This site on a Sphingomonas ATPase poses a problem of fit as much as chemistry. Its helices offer small nonpolar side chains, while the neighbouring loops expose a tyrosine, a histidine and glycine backbone. A binder has to cover the greasy parts without stranding polar groups away from water.

The target sequence, possibly one domain of the protein: MRLSLLALPLFLATPAPAEIVRASDTNFATRHKLTIAAPPAKVWETLIQPARWWDGAHTYSGSAANLTLDARPGGCWCEKTASGGVEHMRVVYLAANDTLRLTGGLGPLQAMPVIAVLTVTLKPSGAGTELTASYAVAGPGLAGIAAPVDGVLGGQWTRLKAAAER

The starting 71-residue minibinder: GGDDDEAAREELRRQLANAIAHYEREADEHRRRLRDGDIESEETRRAIEFDLASAEWLLKLLRYTYNEVSQ

Folding the sequences together gives this model.
């Protein structure tokens, strides 16, 4: 019981440089930037397979194995559940090895009347990659929401880094 | 300074407390419907269970963050 609480918060808060770019009751934006010791093509291939890196504790089904991403315009970042499924996000733009842009309320945000955009960019950095992930959310009821979202996303990008570097 | 930092922390704590109270009320309503409600179908029951799970997930995140800000 205590081990799960201590492990989750510390890992989510520590690994990735994180920034709440703005926050209000109707709008927030977060940004995370990481250096990944893998070329952009490998980071890309890992990124578009969220089952390989997303933390299953942050899913409806309890398992990242139920996540898929169809990496094409209109493609779904979807989760299979026992009773059906969840569209967490939909691809609105991509340039392979460079940029992935999705729209949607990740996780519990899907039940909120919000518009949200996630943009992930990969930039060559020596033999590795500089990843920047920006998540912008607009709609009612957002006071206090940015901080927990920032923490969760930071942990997820750190997991992506670890997966891509294997 | 210190007064401005403390005021900012107090404001975030207040926002988190308000969000927690909101989603606690939403979750309690869902639990009440599952316990006491005349639910029309299994599909409707599953939809309420999903909405409860969403509220509970968000509450877990909000409560965790509230505790970190309060330390």

None of these binders has been made or tested, so structures and binding effects alike are predictions. Each round changes the reference, meaning the best binder so far.

## Round 1: L61V+Y64V

In the binder's second helix, Leu61 rests against target Val152, while Tyr64 has no lasting contact. The variant is predicted to bind far worse. It cannot be placed reliably on the target, perhaps because valine is too short to reach Val152.

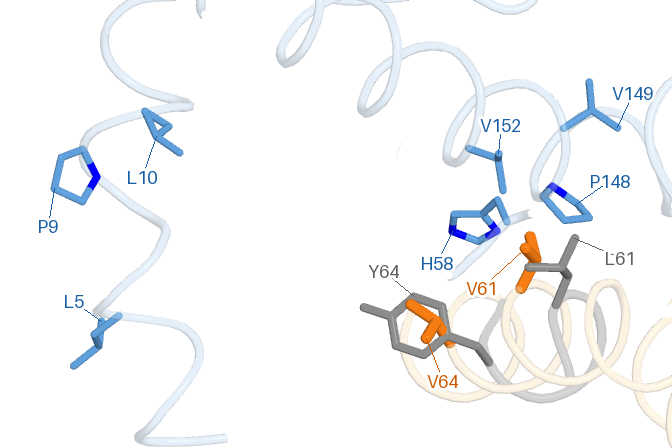
L61V+Y64V near target Pro148 and Val152, with old side chains gray, new ones orange and target residues blue. Each close-up shows one of several predicted models, with close polar atoms joined by dashes; only those that persist from model to model count as bonds in the text.

## Round 2: S54Y+W57M

On the same helix, Ser54 hydrogen-bonds to target Tyr60 and Gln110, and Trp57 lies across target His58, Thr59, Tyr60, Gly107 and Pro108. By the model, binding becomes much less likely. No clear binding mode emerges. Tyrosine may crowd a tight spot, and methionine lacks tryptophan's broad face.

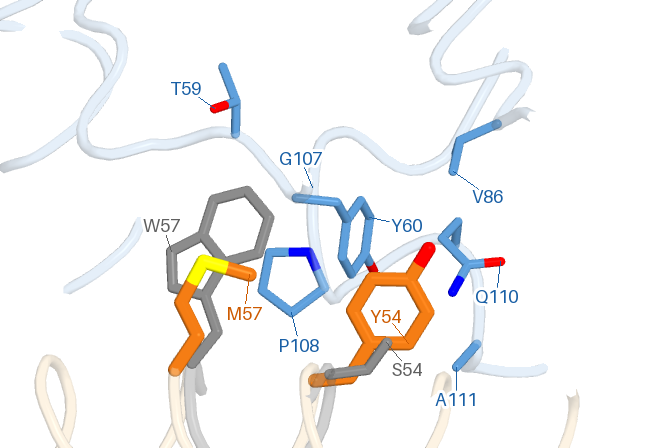
S54Y+W57M overlaid on the reference pose, beside target Tyr60, Pro108 and Gln110.

## Round 3: Y23D+F50M+E68D

Tyr23, in the first helix, grazes target Met112. In the second, Phe50 contacts target Tyr60, Val86 and Gln110, and Glu68 has no steady partner. Predicted binding is far worse, and the placement is uncertain. Losing two aromatic rings could be the cause, but the changes cannot be separated.

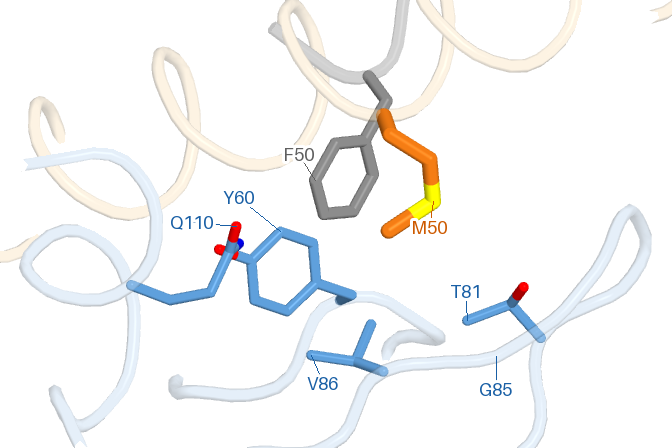
F50M among target Tyr60, Val86 and Gln110.

## Round 4: S54G+E68H

Ser54 sits against target Tyr60, bonding to it and Gln110, while Glu68 holds no contact. This pair is much less likely to bind, by the model, and gives no dependable complex. Glycine plausibly loosens the helix and leaves no side chain to meet Tyr60.

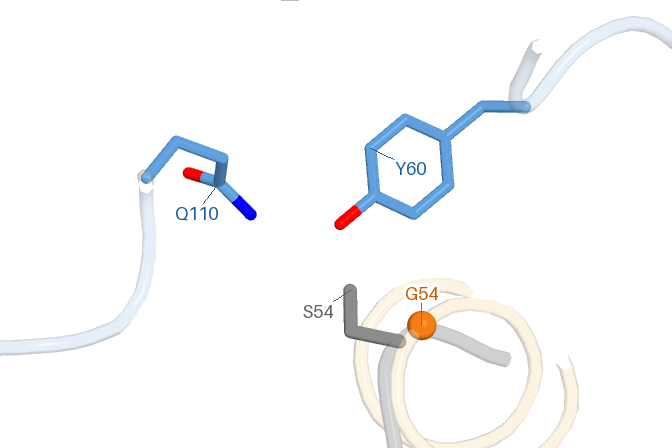
S54G beside target Tyr60 and Gln110.

## Round 5: E11R+H22R

Neither Glu11 nor His22, both in the first helix, consistently touches the target. The variant is predicted to bind better and becomes the reference. Arg22 hydrogen-bonds to the backbone of target Gly141, while Arg11 stays unengaged. Arginine's reach at position 22 is a likely reason, although the shift in charge may also matter.

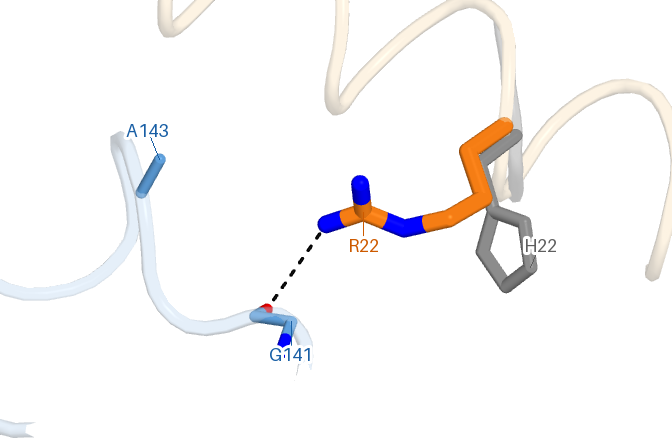
H22R near target Gly141 and Ala143.

## Round 6: F50H+L62I

Phe50 lies against target Tyr60, Val86 and Gln110. Farther along that helix, Leu62 only brushes target Gly144, Ile145 and Pro148. Binding is more likely by the model, so both changes carry forward.

His50 keeps the Tyr60 contact and hydrogen-bonds to Gln110, while Ile62 settles against Ile145 and Pro148. Elsewhere, binder Leu16 reaches target Pro148 and binder Tyr23 bonds to the target's Gly141 backbone, though binder Gln15 eases off target Ala143. Either the polar ring or the closer nonpolar fit could explain the gain.

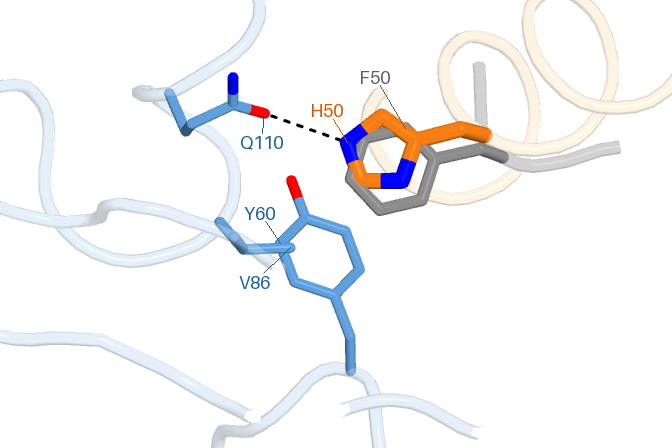
F50H with target Tyr60, Val86 and Gln110.

## Round 7: Q15H+A19M

Gln15 and Ala19, on the first helix, skim target Ala143 and Gly144, with Ala19 also grazing target Ile145. The design is predicted to bind far worse and finds no settled position. Methionine may be too large so close to the target's backbone.

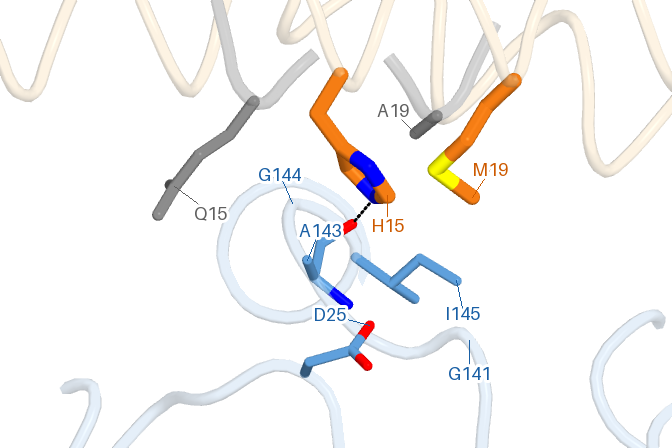
Q15H+A19M facing target Ala143, Gly144 and Ile145.

## Round 8: L58F+E68D

Binder Leu58, in the second helix, contacts target Pro108 and Ile145, and Glu68 just reaches target Met1. The model makes this variant far less likely to bind.

Phe58 adds target Leu109 and Met112 to its partners, and binder Ala53 meets target Tyr60. However, binder Tyr23 loses its backbone hydrogen bond, Ser54 its packing against target Tyr60, and Ile62 its contact with target Ile145. The larger ring seems to gain contacts at its neighbours' expense.

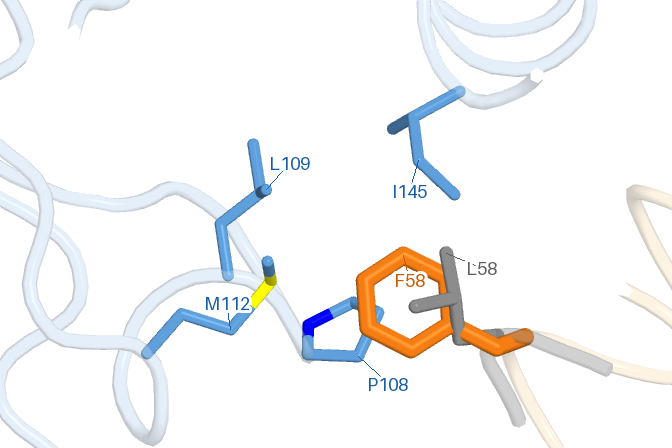
L58F among target Pro108, Leu109, Met112 and Ile145.

## Round 9: W57F+T65F

Trp57 spans the target's Tyr60 loop and Pro108, while Thr65, two turns along, meets target Ala147 and Pro148. Far worse binding is predicted, with no reliable arrangement. Phenylalanine might cover too little at position 57, take too much room at 65, or both.

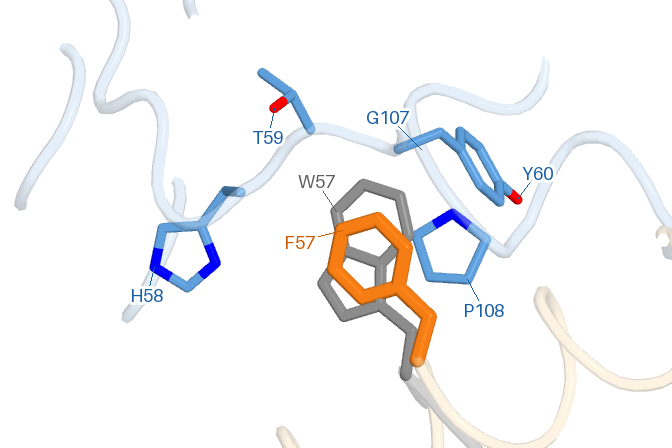
W57F beside target His58, Tyr60 and Pro108.

## Round 10: R46P+H50V+W57N

Along the second helix, Arg46 grazes target Ser83, His50 engages target Tyr60 and Gln110, and Trp57 covers the adjoining patch. The result is much less likely to bind, by the model, and its position is unresolved. Proline may distort the helix, and two interface rings vanish at once.

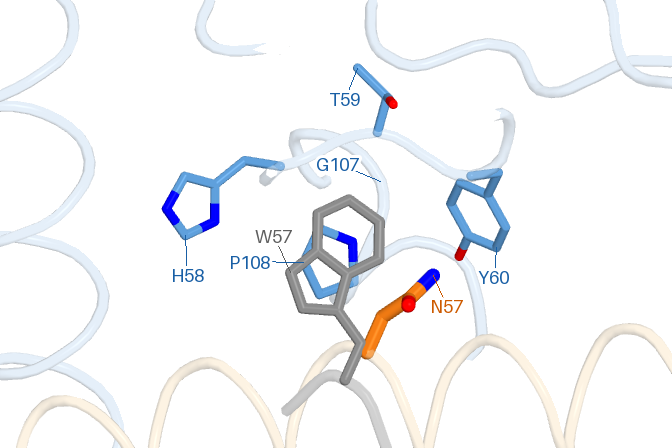
W57N near target His58, Tyr60 and Pro108.

## Round 11: R9Y+L58V

Arg9, in the first helix, has no regular target partner, whereas Leu58 touches target Pro108 and Ile145. This combination is predicted to bind far worse. No convincing complex forms, possibly because valine cannot bridge those two residues.

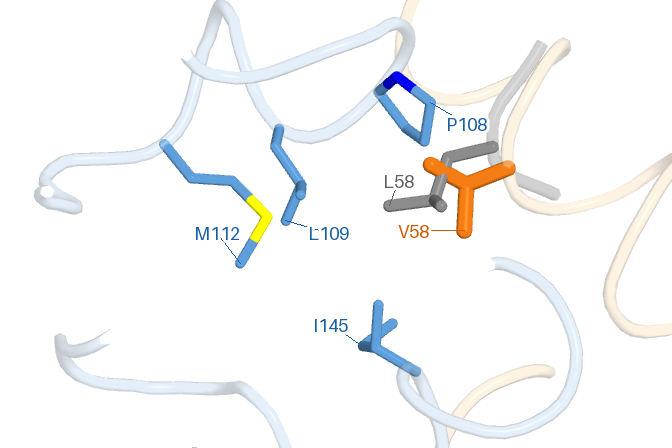
L58V with target Pro108 and Ile145.

## Round 12: R46I+W57F

Arg46 lightly touches target Ser83, and Trp57 covers target His58 through Tyr60, plus Gly107 and Pro108. Binding is less likely, by the model. Ile46 now rests on Ser83 and binder Ala53 on Tyr60, while Phe57 keeps every partner except Gly107. The smaller ring appears to be only a partial substitute. The milder loss also suggests that W57F alone does not explain round 9.

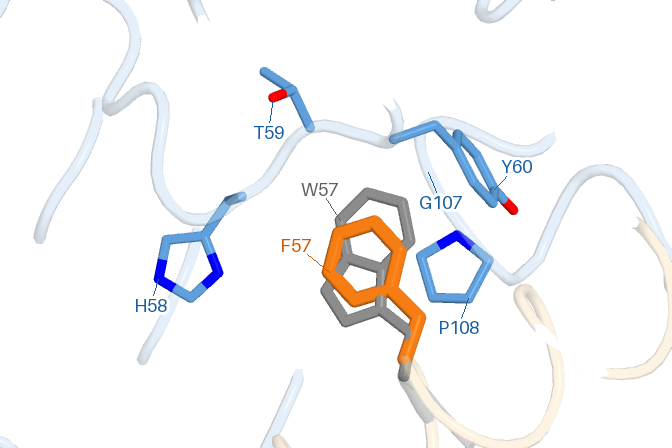
W57F against target His58, Thr59, Tyr60, Gly107 and Pro108.

## Round 13: L16Y+D51E+L58R

Leu16 meets target Gly144 and Pro148, Asp51 brushes target Ala111, and Leu58 lies on target Pro108 and Ile145. The variant is predicted to bind much worse and lacks a dependable placement. Burying arginine's charge on a nonpolar patch is one plausible cause.

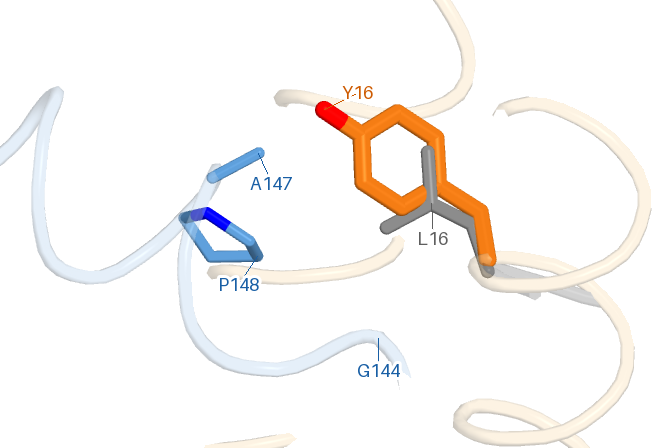
L16Y overlaid on the reference pose, near target Gly144, Ala147 and Pro148.

## Round 14: L16Q+L61P

Leu16 contacts target Gly144 and Pro148, and Leu61 contacts target Val152. The model finds binding far less likely and settles on no orientation. Proline probably disrupts the second helix, while glutamine brings a polar group to a greasy contact.

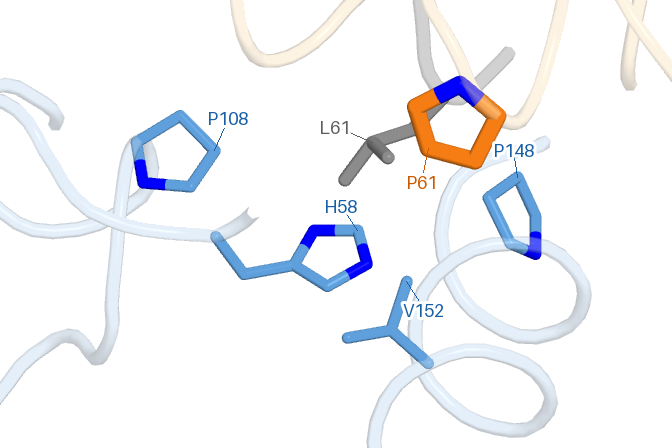
L61P overlaid on the reference pose, near target Pro148 and Val152.

## Round 15: L16Q+W57F+L58H

Leu16 sits by target Gly144 and Pro148, while Trp57 and Leu58 both meet target Pro108. Predicted binding is far worse, with no well-defined complex. Each change reduces nonpolar surface, and the costs may add up.

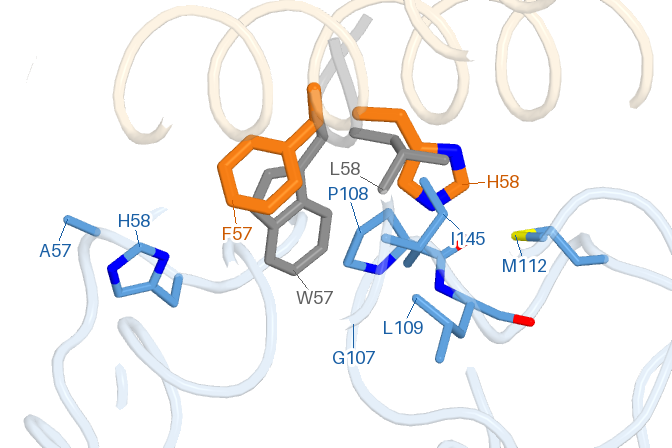
W57F+L58H overlaid on the reference pose, by target His58, Pro108 and Ile145.

## Round 16: I48T+S54A+L61I

In the second helix, Ile48 has no stable target contact, Ser54 touches and hydrogen-bonds to target Tyr60, and Leu61 meets target Val152. This design is predicted to bind better and takes over as the reference.

Ala54 still rests on Tyr60, now joined by binder Ala53. Ile61 reaches target Pro148 as well as Val152, and Thr48 stays unengaged. The serine hydrogen bond therefore looks dispensable. Alanine's preference for helices and isoleucine's fit may both help, though neither is tested alone.

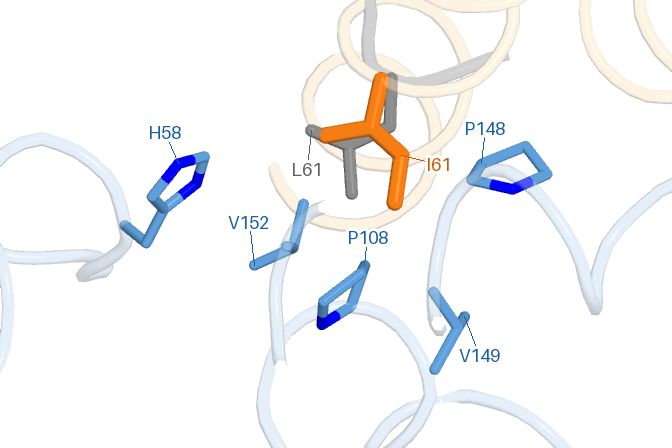
L61I beside target Pro148 and Val152.

## Round 17: L12V+L16Y

On the first helix, Leu12 now contacts target Ala147, and Leu16 target Pro148. The variant is far less likely to bind, by the model. Val12 loses its contact, Tyr16 keeps Pro148, and the binder shifts. Shortening one side chain while enlarging the next may upset how the helix sits.

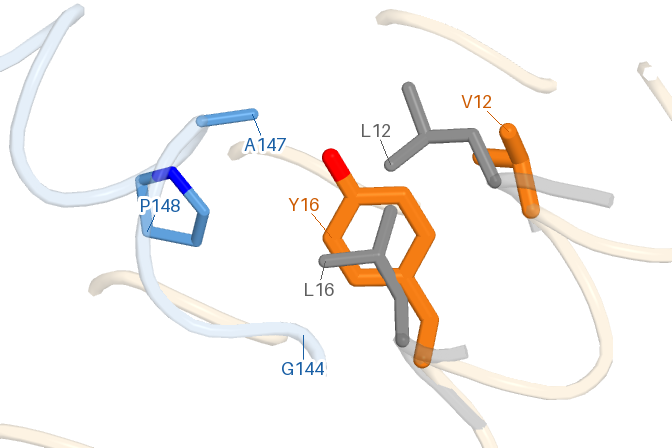
L12V+L16Y facing target Gly144, Ala147 and Pro148.

## What this target wants

The best design comes from round 16. It carries E11R+H22R+I48T+F50H+S54A+L61I+L62I and is predicted to bind far better than the start, with a confidently modelled interface.

Its sequence: GGDDDEAARERLRRQLANAIARYEREADEHRRRLRDGDIESEETRRATEHDLAAAEWLLKIIRYTYNEVSQ

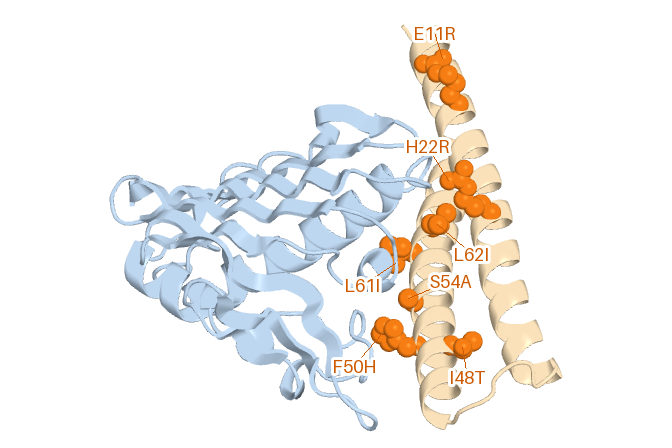
The final complex, with the target pale blue, the binder pale orange and side chains that differ from the start as orange spheres.

The predictions favor a second helix with broad Trp57 across target Tyr60 and Pro108, small Ala53 and Ala54 against that tyrosine, and a polar ring, His50, bonding to target Gln110. Medium aliphatic side chains at binder positions 58, 61 and 62 cover target Pro108, Ile145, Pro148 and Val152, with binder Thr65 alongside.

On the first helix, they favor nonpolar Leu12, Leu16 and small Ala19 against target Ala147, Pro148 and Gly144, respectively. Binder Tyr23 bonds to the target's Gly141 backbone, and binder Arg22 ends up in a salt bridge with target Asp25.

Since every round combines changes, the warnings are inferences. The predictions disfavor proline or glycine in the second helix, smaller replacements for Trp57, valine in place of contacting leucines, polar residues at binder positions 16 and 58, and extra bulk at 16, 19, 54, 58 or 65.